Researcher: The target is a bacterial RNA pseudouridylate synthase: MKTEILYEDKAIAVIYKPAGLATQTARTGEPDAVSELKNHLYRANQSAVGSCGLSAPYLGVIHRLDQPVEGLLVFAKNGKAAAALSGQLQKQKEGSFSKRYYAVLCGQPAERTGKLIHKLYRDNAGRAVILEETSEAGDCFGARRAVLRYEILETCEELALADIRIETGRFHQIRAQMAYAGTPILGDRKYGNEESEETARRYHIWSTALCAYRLEFVHPVTGEKMSFRIKPRGGAFSFFSQL

The starting design is a 94-residue minibinder: SKEEREELIEEFMDLVEELQRYYEKKDDEELKEYIERMKDFVEDMEEALENGDEEKVYRLLEKLQNLFMEIGQDYGEDEIAERFIEVFARFADL

Where does it sit?

Modeller: Its third helix lies along the target's loop residues Y58 to R64, and its fourth meets the target helix bearing A82 and S86. Binder carboxylates pair with the target's K38, R64, R122, R144 and R170. All structures and outcomes here are computed, by comparing predicted interfaces, and none is measured.

Researcher: Is binding lost with the binder replacements D78Q and A92L?

Modeller: Yes, predicted binding declines. Both lie in helix 4, where D78 forms salt bridges with the target's R144 and R170, and A92 grazes its G79 and K80. Losing the charge or crowding the small site could be responsible, but the variant has no reliable placement to examine.

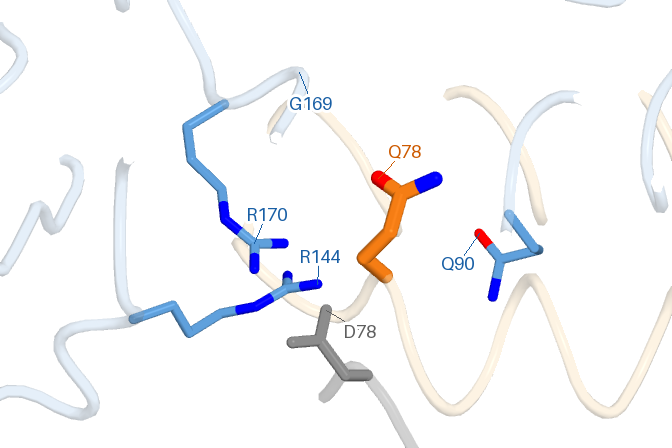
D78Q, overlaid on the earlier pose near target R144 and R170, with the old side chain gray, the new one orange and target residues blue. Dashes in these pictures mark polar contacts in a single prediction; the text counts only contacts that most of the models share.

Researcher: With E62I and N66D, does the binder become less sticky?

Modeller: Yes, far less, by prediction. In helix 3, E62 pairs with the target's K38, while N66 hydrogen-bonds to the target backbone at L59 and V61. Isoleucine cannot form a salt bridge, and aspartate lacks asparagine's hydrogen-bond donor. Either could matter, though the new pose is too uncertain to say. The start remains the incumbent, our best design so far.

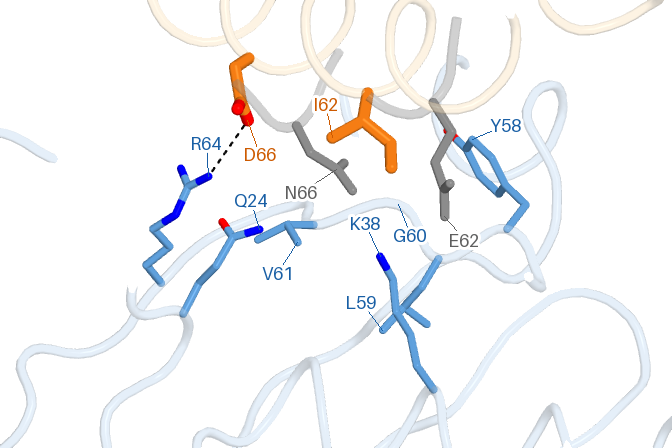
E62I and N66D with target K38, L59 and V61.

Researcher: Do Q65F and E70Q improve or worsen binding?

Modeller: They greatly improve predicted binding. Q65, in helix 3, gives up a hydrogen bond to the backbone of target V61, and the phenylalanine nestles against target G60, I62, A82 and S86. Covering that largely nonpolar patch plausibly pays. Q70 rests against target R64, without the glutamate's hydrogen bonds to Q24 and R64. Neither replacement can take sole credit, and both carry forward.

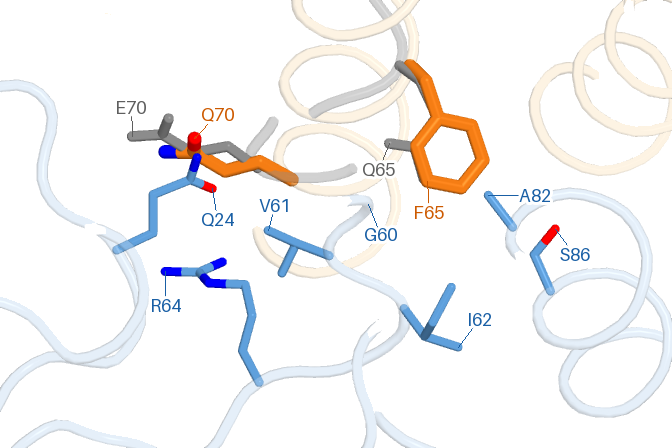
Q65F and E70Q with target G60, I62, R64, A82 and S86.

Researcher: Is binding better after K26R and L61E, or not?

Modeller: Better, the prediction says. The binder's loop residue K26 hydrogen-bonds to the backbone of target R122. Arginine, with its broader, donor-rich tip, keeps that bond, adds one to the backbone of target F141 and leans on that residue. In helix 3, L61 has no steady partner, whereas glutamate touches and hydrogen-bonds to target Y58. Either may help, and both join the incumbent.

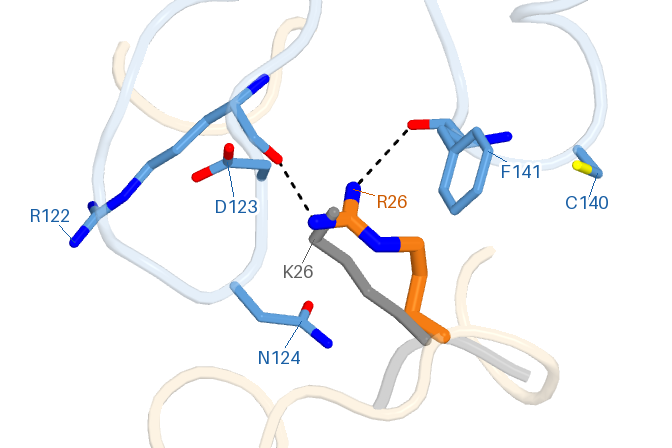
K26R with target R122, N124 and F141.

Researcher: Is binding lost with E55R and D78E?

Modeller: No, it is predicted to be preserved. In helix 3, R55 trades the glutamate's hydrogen bond with target S55 for one to the backbone of target G53. The incumbent's D78 pairs with target R170, and the longer glutamate reaches R144 too. Contacts slip elsewhere, including binder M69 against target S86, perhaps offsetting that gain. The incumbent stays.

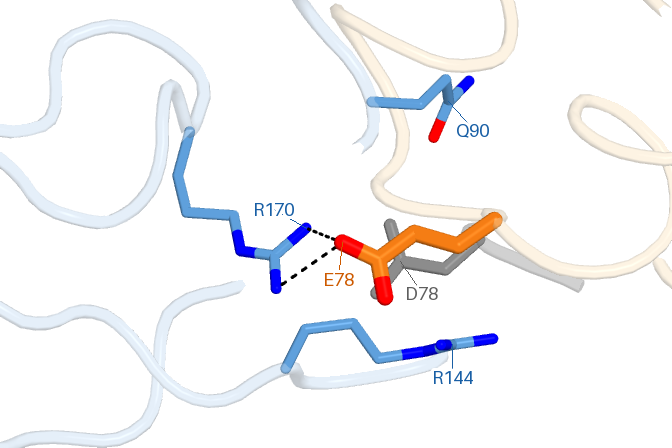
D78E with target R144 and R170.

Researcher: Does the variant with I71V and G76N become less sticky?

Modeller: No, it is modelled as about equally sticky. Position 71, in helix 3, has no steady target contact either way. The backbone of G76, in the following loop, hydrogen-bonds to target R144 and R170. Asparagine instead lies against those arginines and bonds to the target backbone at L120 and G142. It looks like an even exchange, and neither replacement is kept.

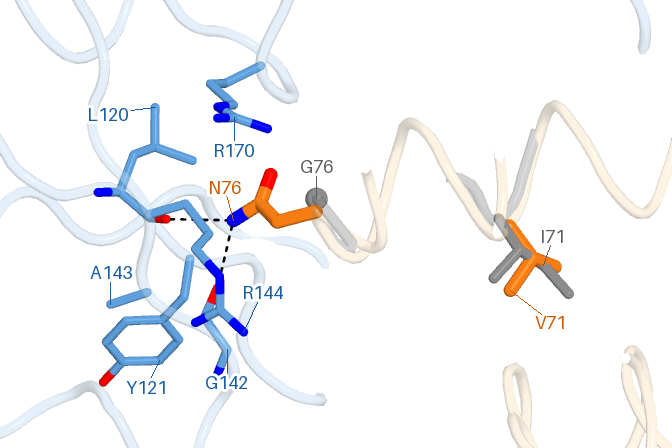
G76N and I71V with target L120, G142, R144 and R170.

Researcher: Can you tell me whether E61W and F88W improve or worsen binding?

Modeller: They worsen it sharply in the prediction. W61 touches target Y58 and G79 but loses the glutamate's hydrogen bond. In helix 4, F88 sits against target G79 and A83; tryptophan keeps A83, bonds to the G79 backbone and also reaches target Y58. Meanwhile, the binder's N66 and Q73 lose hydrogen bonds to target R64. Two bulky rings in one corner may disturb how helix 3 sits.

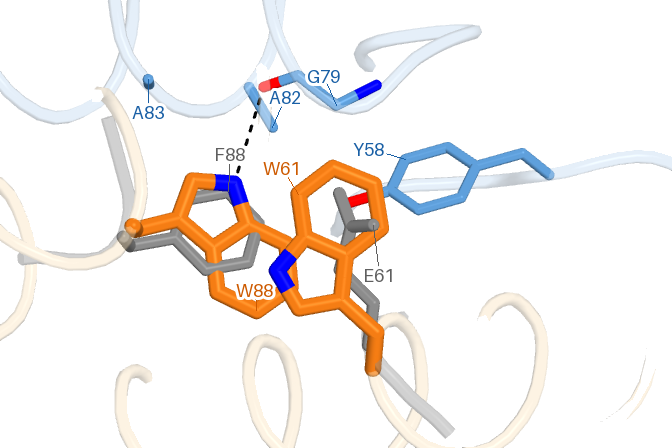
F88W and E61W with target Y58, G79 and A83.

Researcher: Is binding better after V57L and G76N?

Modeller: Not better; the prediction is essentially unchanged. Neither valine nor leucine at 57, in helix 3, holds a target contact. N76 again replaces glycine's backbone bonds by resting on target R144 and R170, here bonding to the L120 backbone. The incumbent stands.

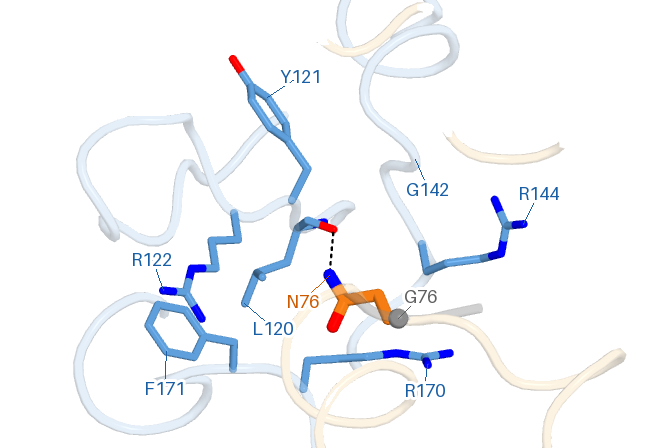
G76N with target L120, R144 and R170.

Researcher: Is binding lost with G76N and A92V?

Modeller: No, it is expected to hold about level. N76 makes much the same exchange, and V92 touches target G79 and K80 just as the incumbent's alanine does. A little extra bulk seems tolerated there but finds no new partner, and neither replacement is adopted.

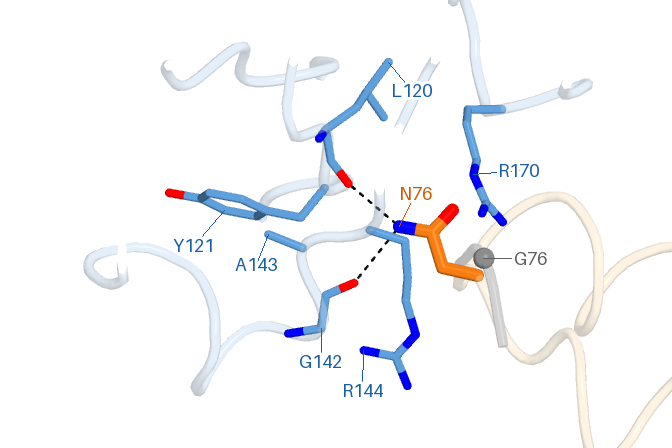
G76N with target L120, G142, R144 and R170.

Researcher: With R26K and D78F, does the binder become less sticky?

Modeller: Yes, its predicted grip weakens. Lysine only brushes target R122 and F141, whose backbones the arginine hydrogen-bonds to. Phenylalanine gives up the salt bridge with target R170 and scarcely reaches Q90 and R144. Binder E61 also loses target Y58. Polar contacts seem to be surrendered for little in return, though the blame cannot be divided.

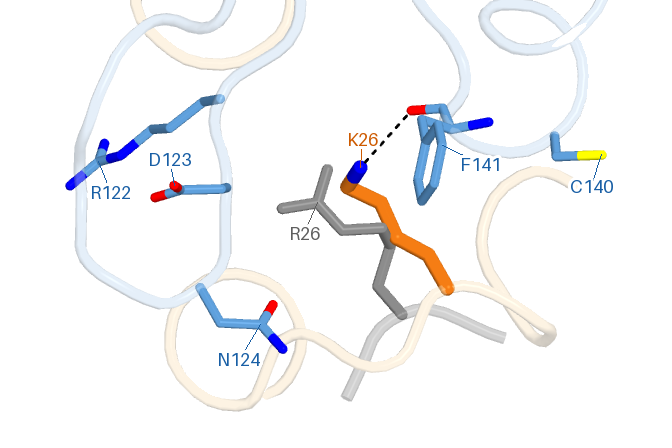
R26K with target R122 and F141.

Researcher: Do E61Y and E82Y improve or worsen binding?

Modeller: They worsen modelled binding. Like tryptophan, tyrosine at 61 contacts target Y58 and G79 without the glutamate's hydrogen bond. In helix 4, E82 has a salt bridge with target K91, while tyrosine merely lies against Q90 and K91. The added ring surface apparently fails to repay those polar interactions.

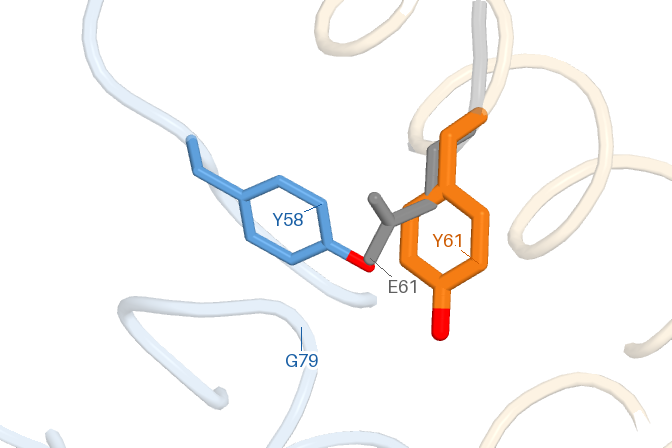
E61Y with target Y58 and G79.

Researcher: Is binding better after Q70N and Y75M, or not?

Modeller: Not better. It is predicted to be worse. N70 keeps glutamine's contact with target R64 and adds a hydrogen bond, but binder Q73 loses its bonds to R64 and the I62 backbone. At the end of helix 3, Y75 rests against target R122, whereas methionine finds no lasting partner. A flat ring may suit that arginine better, though neither replacement is tested alone.

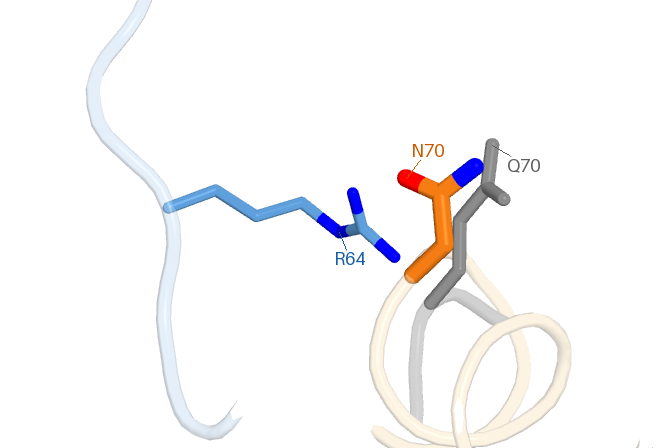
Q70N with target R64.

Researcher: Is binding lost with Y22V and E62Y?

Modeller: Yes, predicted binding falls steeply, and the variant cannot be placed with confidence. Y22, in helix 1, only skims target G142 and R144. E62 pairs with target K38, touches Y58 and L59, and bonds to the L59 backbone. Removing that carboxylate is the likelier cause, although valine could also unsettle the binder's fold.

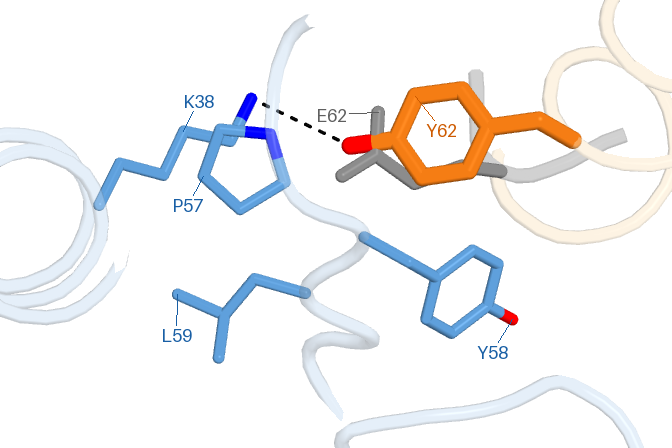
E62Y with target K38, Y58 and L59.

Researcher: Does the binder become less sticky with E62R and D93G?

Modeller: Yes, much less, as modelled. R62 still touches target Y58, but puts a positive charge beside K38 in place of a salt bridge. Near the binder's C-terminus, glycine removes D93's salt bridge with target K80. Both may cost something, but every variant lacking E62 so far fares far worse, which suggests that this site needs its acid.

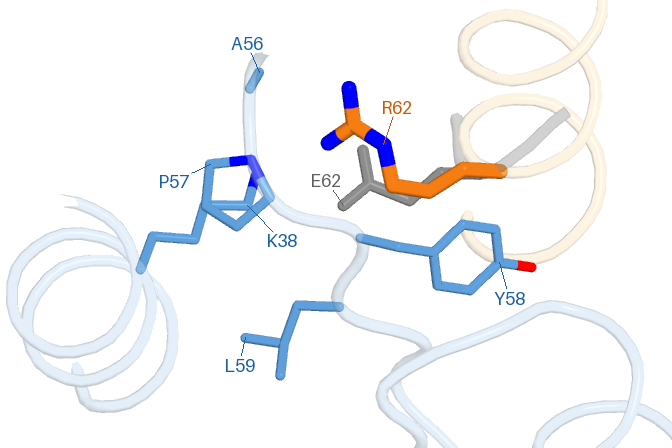
E62R with target K38, Y58 and L59.

Researcher: Do F65R and D78E improve or worsen binding?

Modeller: They worsen predicted binding greatly, leaving no trustworthy pose. D78E keeps the charge that faces target R170 and is tolerated in round 5, so suspicion falls on F65R. It puts a charged group where the ring covers target G60, I62, A82 and S86, a patch with little to offset that charge.

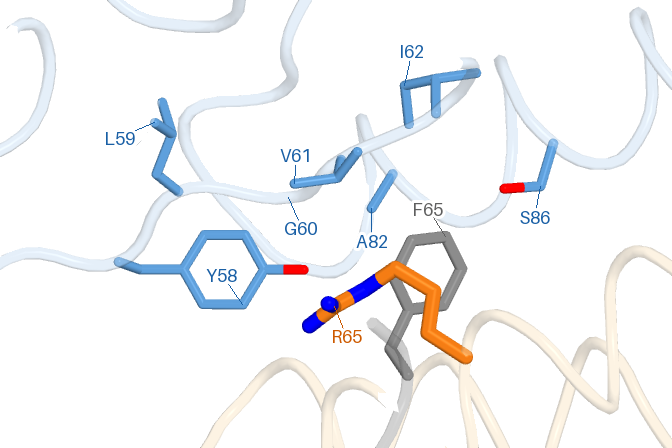
F65R with target G60, I62, A82 and S86.

Researcher: Which design is best overall?

Modeller: The incumbent from round 4, carrying K26R, L61E, Q65F and E70Q. Its predicted binding is far better than the start's, and its interface is modelled with confidence.

Its sequence is: SKEEREELIEEFMDLVEELQRYYEKRDDEELKEYIERMKDFVEDMEEALENGDEEKVYRLEEKLFNLFMQIGQDYGEDEIAERFIEVFARFADL

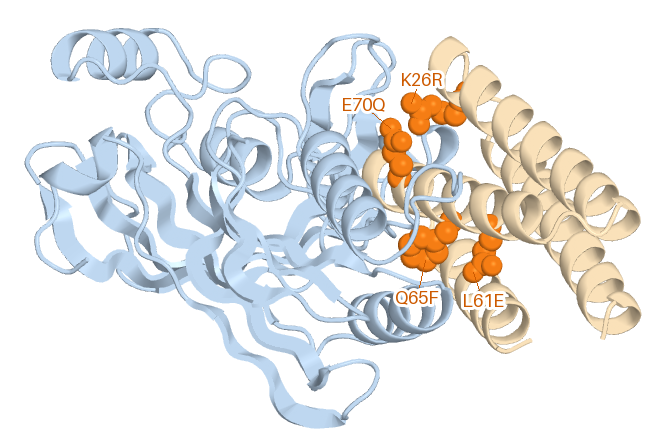
The final complex, with the target pale blue, the binder pale orange and side chains that differ from the start as orange spheres.

Researcher: What does this target want from a binder?

Modeller: The predictions favor a nonpolar centre with matched polar contacts around it, though paired replacements make individual roles inferences. On helix 3, they favor phenylalanine at 65 over the target's I62 and A82, glutamate at 62 facing K38, and asparagine at 66 bonding to the target backbone. They also favor glutamate at 61 beside target Y58, glutamine at 70 by R64, and tyrosine at 75 against R122.

Further out, the favored design has arginine at 26 reaching the target backbone, phenylalanine at 88 against target A83, and acids at 78, 82 and 93 facing R170, K91 and K80. Positions 55, 57, 71 and 76 tolerate the replacements tried. The predictions argue against charge at 65, losing the acid at 62 or 78, and large rings at 61, especially alongside tryptophan at 88.